# Fitting an antibody to a charged face of a response regulator

How does an antibody hold a surface that water already solvates well? The target is a response regulator, and the site, spread over helices and loops, mixes many glutamates with arginines, lysines and a few nonpolar side chains. Covering a charge strips away its water, and a binder has to repay that cost.

Target sequence: MKETEKVLKKKLLIVEDNQDSRELVIKVLSNRDYQLIEAVDGEDGQEKAIAEQPDIILLDISLPKMGGYEVAENLRLREEFKHTPIIALTAHAMKGDEEKALHGGFSGYISKPINVRELPKQIESYVKKIK

Starting antibody variable domains: VH: EVQLQESGPSLVKPSQTLSLTCSVTGDSVTSGFWSWIRKFPGNKLEYMGYINFEGFTNYHPSLKSRISITRDTSKNQYYLQLNSVTTEDTATYYCARARGDYWGQGTSVTVSS VL: DIVLTQSPATLSVTPGDSVSLSCRASQSVIDFLHWYQQKSHESPRLLIKYATTLESGIPSRFSGSGSGTDFTLSINSVETEDFGMYFCQQLFVRSSTFGGGTKLEIK

Computed backbone of the complex, before any changes:
């Protein structure tokens, strides 16, 4: 019966071309209440965002070919993603990049290397803002 | 109801600057993406560029040295400036919401000496 | 730049015919493709957004299909008001581009 089915977890999409970075995010979040979806580049990330309709997106700014700023802009043009948290992952010096991330359709940013103890809290704060 | 209306000169001399205004009602120029498109004689459309909801711009590569798109949020207007025009810039110019759902009526601009 | 190639360049039909217009992209644009109609002395009118979604207020005889690189606009039973130019536009990259257009004209 539907009432006895487990409530589906929030969907989180991670878009990151570096396998080690992507696996780190997954390991840190694997024992939390998320359905984790992986993408390896900007096109893959957009296809999966459209197909899976994630509740939150972690998006590397420095993706090959199509960078994270352009991916975020493309998603923001779509009404279904107008309010979806899109969080930039960046290894760059943050002063200029931080301001540009906020202006590129991103809801916020997370510096790389990922702080394994802070990442769950950072994600939780954005998920709470979905309402 | 979103409405866009272009205004500006219909005749510009070569080497001068073409300046057009798009007046927007029913939506804010700080919401979404706002573009300029032109249609050449012969029905060829060229996407000139846009200004996004935060004021950042992107331009067609062939125009990048000559084009500027700006806005005035207090007037709810955005602008096209195209420097050093030639007869090849003769076209109908449209402002549009970048989603493609609302277009101005278009303004015919002739570049001629 | 992503090049959009529309074919045929001109399509001559009789009202009541059903037609398909092609737009082919030089690389994948996923579903970031819009279709427009433009009649003489009018602004472009959005028909189909994101490859397949019919814009509000557009007659249901218009439909869009395809994804990636190959896209089709279909008009079921062409009416006299449908004659004019049809353009595709990709919004996948910041340097958006339009196809060269297909002229739909009366036979």
């Amino acid at each position: 019966m539907k009432e006895t089915e487990k409530v589906l977890k929030k969907k989180l999409l991670i878009v990151e071309d570096n396998q080690d970075s992507r696996e780190l995010v997954i390991k840190v979040l694997s024992n939390r209440d998320y359905q984790l979806i992986e993408a390896v580049d900007g096109e893959d990330g957009q296809e999966k965002a459209i197909a899976e309709q994630p509740d939150i997106i972690l998006l590397d700014i420095s993706l090959p070919k199509m960078g994270g700023y352009e991916v975020a802009e493309n998603l923001r043009l779509r009404e279904e993603f107008k309010h979806t948290p899109i969080i930039a992952l960046t290894a760059h010096a943050m002063k200029g990049d931080e301001e540009k991330a906020l202006h590129g359709g991103f809801s916020g940013y997370i510096s790389k290397p990922i702080n394994v103890r802070e990442l769950p809290k950072q994600i939780e704060s954005y998920v709470k803002k979905i309402k | 109801e979103v409405q866009l209306q272009e205004s500006g000169p219909s005749l510009v001399k070569p080497s001068q600057t073409l300046s057009l205004t798009c007046s927007v009602t029913g939506d804010s120029v700080t919401s979404g993406f706002w573009s300029w498109i032109r249609k050449f004689p012969g029905n060829k459309l060229e996407y000139m560029g846009y200004i996004n909801f935060e004021g950042f711009t992107n331009y067609h590569p062939s125009l990048k040295s000559r084009i500027s798109i700006t806005r005035d949020t207090s007037k709810n207007q955005y602008y096209l400036q195209l420097n050093s025009v030639t007869t090849e810039d003769t076209a109908t110019y449209y402002c549009a919401r970048a989603r493609g759902d609302y277009w101005g009526q278009g303004t015919s601009v002739t570049v001629s000496s | 730049d992503i090049v959009l190639t529309q074919s045929p360049a001109t399509l001559s039909v009789t009202p009541g015919d059903s037609v398909s217009l092609s737009c082919r992209a030089s690389q994948s644009v996923i579903d970031f493709l819009h279709w427009y109609q433009q009649k003489s002395h009018e602004s472009p009118r959005l028909l189909i957004k994101y490859a397949t979604t019919l814009e509000s207020g557009i007659p249901s005889r218009f439909s869009g299909s395809g994804s990636g690189t190959d896209f089709t606009l279909s008009i079921n039973s062409v009416e006299t008001e449908d004659f004019g130019m049809y353009f595709c536009q990709q919004l996948f990259v910041r340097s958006s581009t339009f196809g060269g257009g297909t002229k739909l004209e009366i036979k």

None of these antibodies has been made or assayed, so every structure and outcome is a prediction. Numbering is sequential along each chain and follows no antibody scheme. Binder residues are marked heavy-chain or light-chain, and each round is compared with the baseline, the best design so far.

## Round 1: heavy-chain Phe53 to Leu and Ala98 to Met

Problem: What is the expected effect on binding of heavy-chain Phe53 to Leu together with Ala98 to Met?

Solution: The pair is expected to enhance binding. In CDR-H2, Phe53 rests on target Gly105, whereas leucine rests on neighboring Gly104. In CDR-H3, Ala98 has no lasting contact, but methionine reaches target Leu77. Covering that nonpolar side chain is a plausible gain, although neither edit can be credited alone. Both enter the baseline.

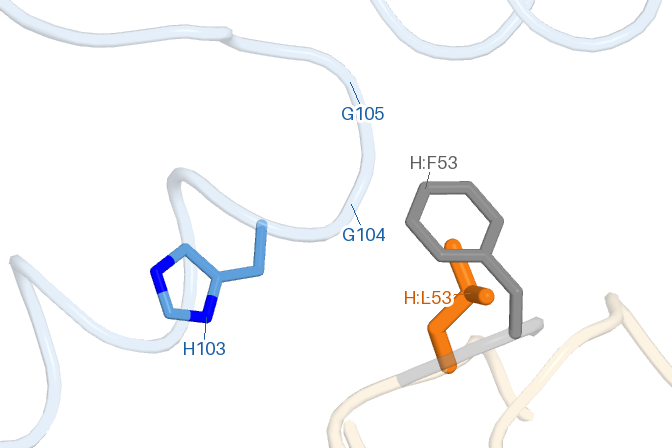
Heavy-chain Phe53 to Leu, with the old side chain gray, the new one orange, and target His103, Gly104 and Gly105 blue. The close-ups each come from a single predicted structure, whose polar contacts are dashed; the text follows the consensus of the predictions, so the two can differ.

## Round 2: light-chain Tyr50 to Asp

Problem: Briefly, what does light-chain Tyr50 to Asp do to binding?

Solution: It is predicted to impair it severely. The CDR-L2 tyrosine lies against target Arg78. Aspartate keeps that contact and adds a salt bridge, but sits near the like charge of target Glu80, while heavy-chain Phe56 loses touch with target Lys100. Repulsion and the missing ring probably outweigh the new ion pair. Tyrosine stays.

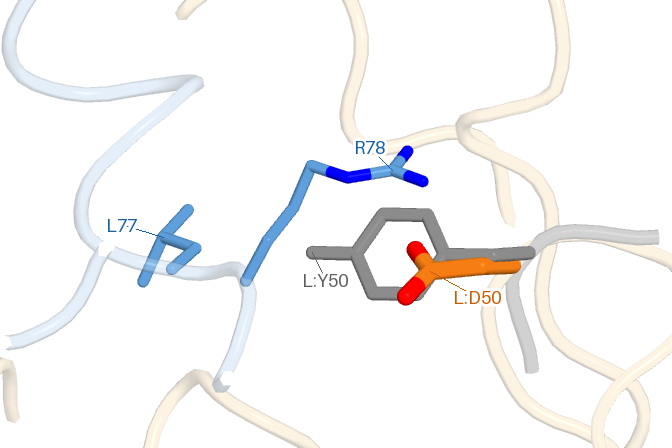
Light-chain Tyr50 to Asp, beside target Leu77 and Arg78.

## Round 3: light-chain Phe92 to Thr

Problem: Following light-chain Phe92 to Thr, how does the antibody compare with the baseline?

Solution: It is predicted to bind worse. This CDR-L3 phenylalanine touches target Glu43 and Met66, and its backbone hydrogen-bonds to target Asn74. Threonine only leans on Asn74. Light-chain Val93 picks up contacts with target Glu73 and Asn74, but light-chain Arg94 loses its backbone hydrogen bond to target Glu70, and heavy-chain Arg99 nears the like charge of target Lys82. A small polar group apparently cannot replace a ring against methionine, so phenylalanine remains.

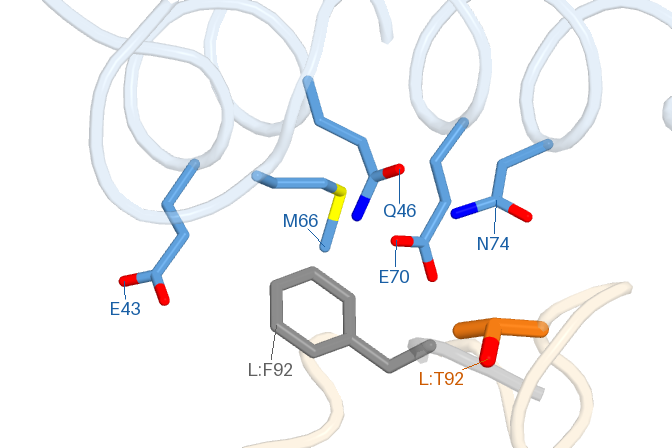
Light-chain Phe92 to Thr, with target Glu43, Gln46, Met66, Glu70 and Asn74.

## Round 4: light-chain Asp31 to Tyr

Problem: What is the verdict on light-chain Asp31 to Tyr?

Solution: Strongly detrimental to predicted binding. This CDR-L1 aspartate forms a salt bridge with target Arg78, which neutral, bulky tyrosine cannot do. The variant cannot be placed reliably on the target, so blaming the lost bridge is an inference. The edit is dropped.

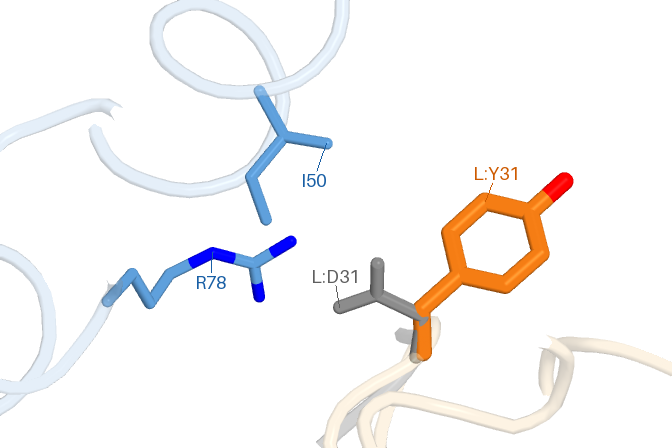
Light-chain Asp31 to Tyr, overlaid on the baseline pose near target Ile50 and Arg78.

## Round 5: heavy-chain Glu54 to Asp and light-chain Arg94 to Glu

Problem: Would heavy-chain Glu54 to Asp with light-chain Arg94 to Glu strengthen the grip?

Solution: No, the modelled grip is far weaker. In the baseline, heavy-chain Glu54 touches target Lys100 and His103, hydrogen-bonding to the latter. Light-chain Arg94 lies against target Glu70 and forms a salt bridge with target Glu73. The variant's contacts are uncertain. Reversing a positive charge beside two glutamates is the likelier culprit, but the paired edits cannot prove it. Neither is kept.

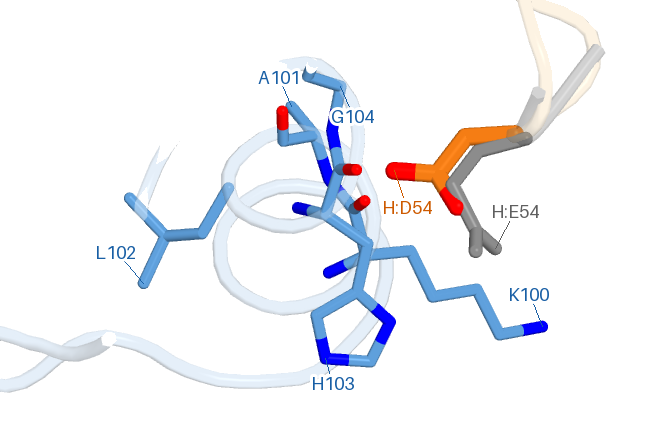
Heavy-chain Glu54 to Asp, overlaid on the baseline pose beside target Lys100 through Gly104.

## Round 6: light-chain Phe32 to His

Problem: Can you tell whether light-chain Phe32 to His makes a weaker binder?

Solution: Not weaker, just about equivalent in the prediction. The CDR-L1 phenylalanine nestles against target Ile50, Asn74 and Arg78, while histidine instead hydrogen-bonds to target Gln46. The polar bond may offset the lost packing. With no clear gain, the baseline keeps phenylalanine.

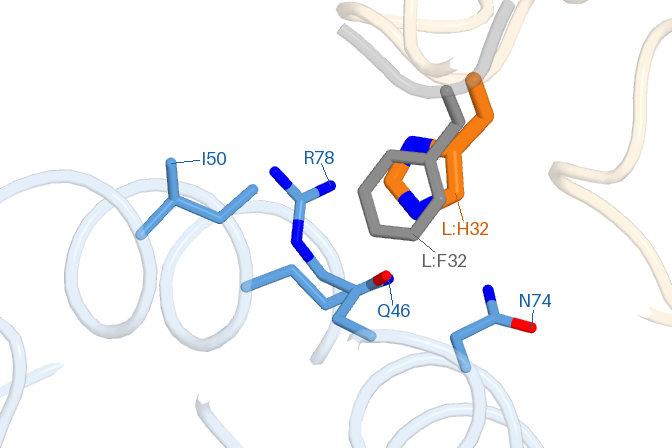
Light-chain Phe32 to His, among target Gln46, Ile50, Asn74 and Arg78.

## Round 7: light-chain Tyr50 to Gln

Problem: What effect should we expect from light-chain Tyr50 to Gln?

Solution: It is expected to diminish binding. Glutamine touches target Arg78, as tyrosine does, so the contacts alone do not explain the loss. Perhaps a broad aromatic face suits arginine's flat, positive end better than a flexible amide can. The baseline is unchanged.

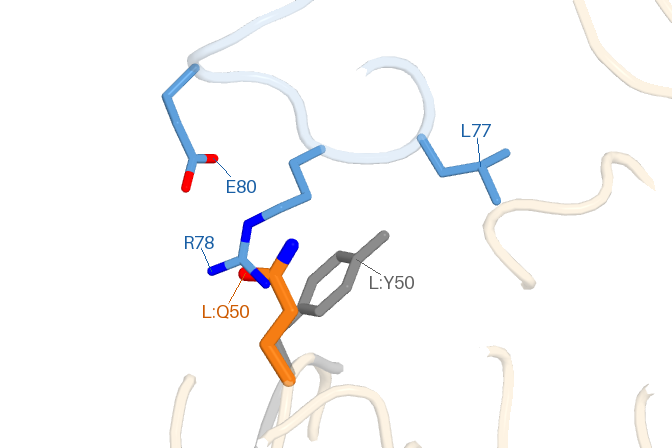
Light-chain Tyr50 to Gln, with target Leu77, Arg78 and Glu80.

## Round 8: light-chain Asp31 to Gln

Problem: In brief, how does light-chain Asp31 to Gln affect binding?

Solution: It greatly impairs computed binding, and no dependable arrangement of the complex emerges. Glutamine can form hydrogen bonds but lacks aspartate's charge for pairing with target Arg78. Two very different neutral replacements now fare badly, suggesting that the charge matters. Aspartate stays.

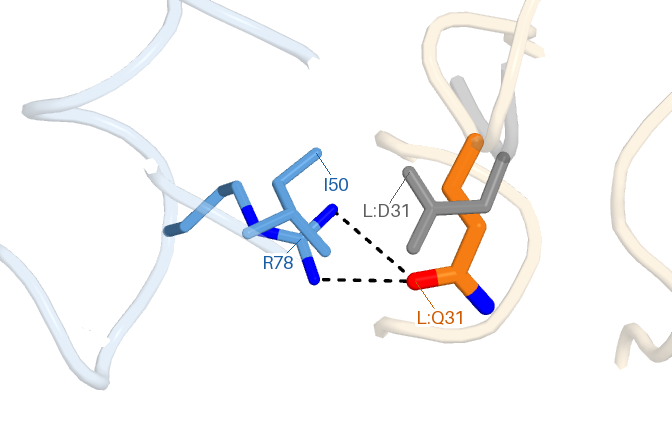
Light-chain Asp31 to Gln, near target Ile50 and Arg78.

## Round 9: light-chain Tyr50 to Arg

Problem: After light-chain Tyr50 to Arg, how does binding compare with the baseline?

Solution: It is predicted to be far worse. The new contacts cannot be trusted, but the edit would put a positive charge where tyrosine meets target Arg78, inviting repulsion. Acidic, neutral and basic replacements all lose to tyrosine, which points to the value of its ring. We keep it.

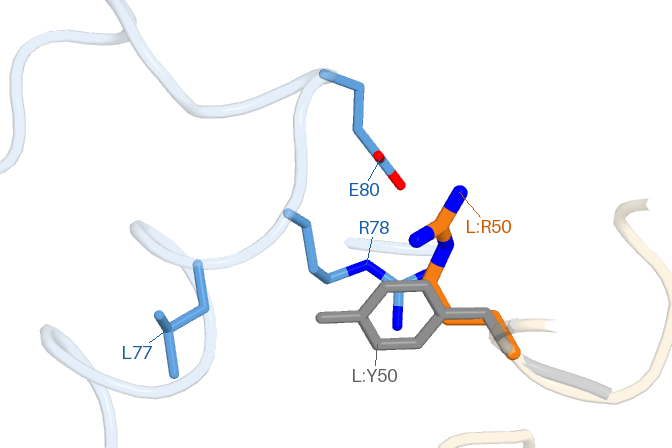
Light-chain Tyr50 to Arg, overlaid on the baseline pose with target Leu77, Arg78 and Glu80.

## Round 10: light-chain Ile30 to Glu

Problem: Your verdict on light-chain Ile30 to Glu?

Solution: Highly detrimental, by prediction. This CDR-L1 isoleucine rests against target Gln46 and Glu47, whereas the variant has no well-defined placement. Glutamate presumably sacrifices that packing and sets one acid against another. Isoleucine remains.

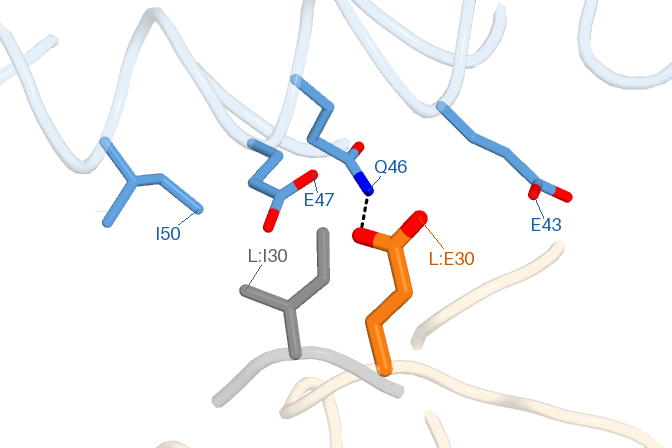
Light-chain Ile30 to Glu, with target Glu43, Gln46, Glu47 and Ile50.

## Round 11: heavy-chain Glu54 to Gly

Problem: Would heavy-chain Glu54 to Gly tighten the antibody's hold?

Solution: Yes, it strengthens predicted binding. Glycine gives up glutamate's contact with target Lys100 and its hydrogen bond to target His103, which it now only grazes. Meanwhile, heavy-chain Tyr50 gains packing against target Glu73. These contacts do not fully explain the gain. Glycine may let CDR-H2 settle, or spare the cost of pulling a carboxylate out of water. The edit joins the baseline.

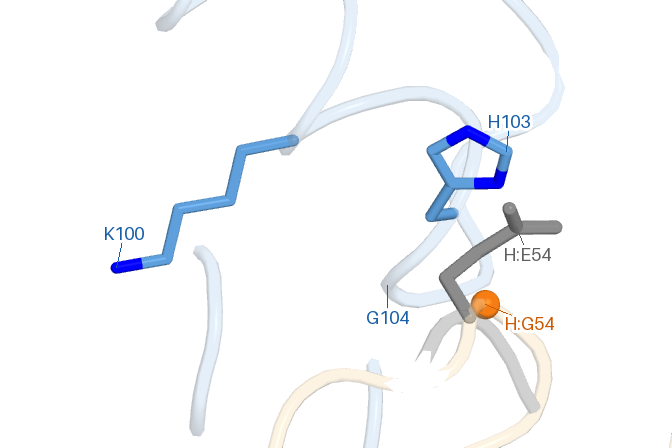
Heavy-chain Glu54 to Gly, beside target Lys100, His103 and Gly104.

## Round 12: light-chain Ser95 to Pro

Problem: Might light-chain Ser95 to Pro make this a weaker binder?

Solution: Not weaker; it is predicted to be stronger. Neither residue makes a persistent target contact. Nearby, light-chain Phe92 gains contact with target Gln46, while light-chain Arg94 loses its backbone hydrogen bond to target Glu70. Proline restricts the backbone, so it may hold CDR-L3 in a useful shape. It is carried forward.

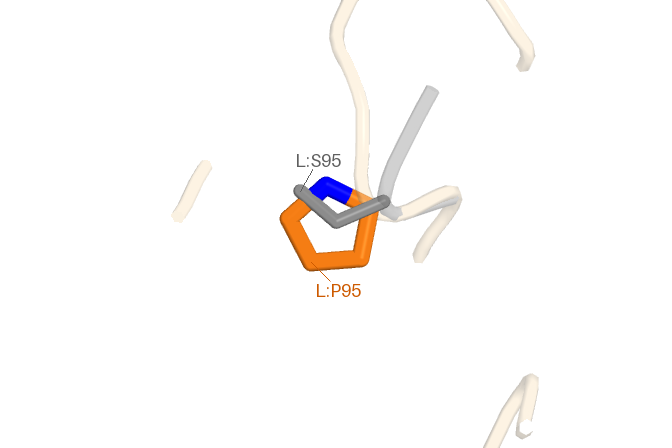
Light-chain Ser95 to Pro, with no target residue near enough to show.

## Round 13: light-chain Arg94 to Tyr

Problem: What is the expected effect of light-chain Arg94 to Tyr?

Solution: It is expected to diminish binding sharply. Arginine lies along target Glu70, pairs with the charge of target Glu73 and hydrogen-bonds to target Asn74. Tyrosine merely brushes Glu70, and heavy-chain Arg99 also loses its packing against target Leu77. The acidic patch seems to need a positive partner, so arginine stays.

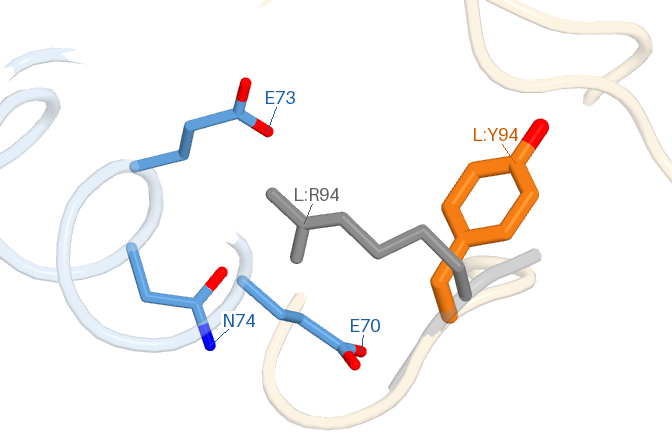
Light-chain Arg94 to Tyr, with target Glu70, Glu73 and Asn74.

## Round 14: light-chain Arg94 to His

Problem: Briefly, what does light-chain Arg94 to His do?

Solution: It impairs modelled binding. Histidine still rests on target Glu70, which may explain why it costs less than tyrosine, but the links to target Glu73 and Asn74 are gone. Shorter and mostly neutral, it probably lacks both reach and charge. The edit is not kept.

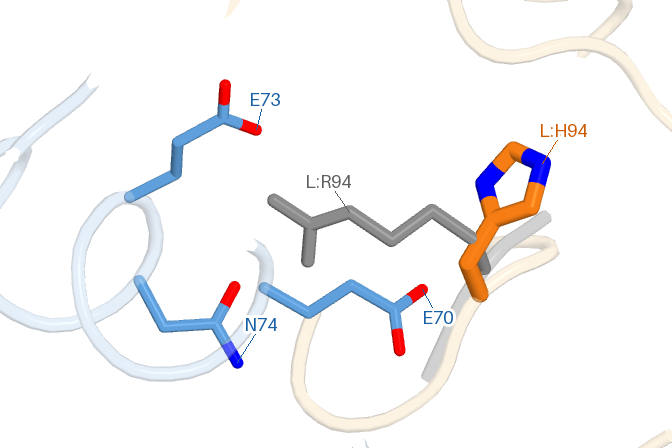
Light-chain Arg94 to His, beside target Glu70, Glu73 and Asn74.

## What this target wants

The best design combines heavy-chain Phe53 to Leu, Glu54 to Gly and Ala98 to Met with light-chain Ser95 to Pro. It is predicted to bind far better than the start, through a confidently modelled interface.

Final sequence: VH: EVQLQESGPSLVKPSQTLSLTCSVTGDSVTSGFWSWIRKFPGNKLEYMGYINLGGFTNYHPSLKSRISITRDTSKNQYYLQLNSVTTEDTATYYCARMRGDYWGQGTSVTVSS VL: DIVLTQSPATLSVTPGDSVSLSCRASQSVIDFLHWYQQKSHESPRLLIKYATTLESGIPSRFSGSGSGTDFTLSINSVETEDFGMYFCQQLFVRPSTFGGGTKLEIK

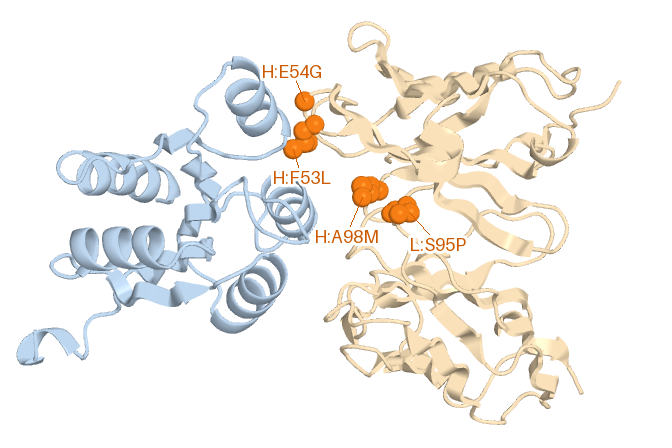
The whole final complex, with the target pale blue, the antibody pale orange and side chains that differ from the start as orange spheres.

The predictions favor precisely placed charges, supported by packing. Target Arg78 is best met by an acid at light-chain 31 and an aromatic ring at light-chain 50, while the patch around target Glu73 prefers a long, positive side chain at light-chain 94. Light-chain Phe92 and Ile30 supply nonpolar surface, and light-chain 32 accepts phenylalanine or histidine.

Heavy-chain Phe33, Tyr50 and Asn52 also meet target Glu73, and heavy-chain Arg99 pairs with target Glu79, though no edit tests these residues. The predictions favor heavy-chain Leu53 and Met98 as a pair, along with heavy-chain Gly54 and light-chain Pro95, possibly for loop shape. In the final model, that glycine's backbone hydrogen-bonds to the backbone of target His103.

They disfavor removing the light-chain salt bridges, giving up the rings at light-chain 50 and 92, and placing like charges together, even when the same edit gains a salt bridge.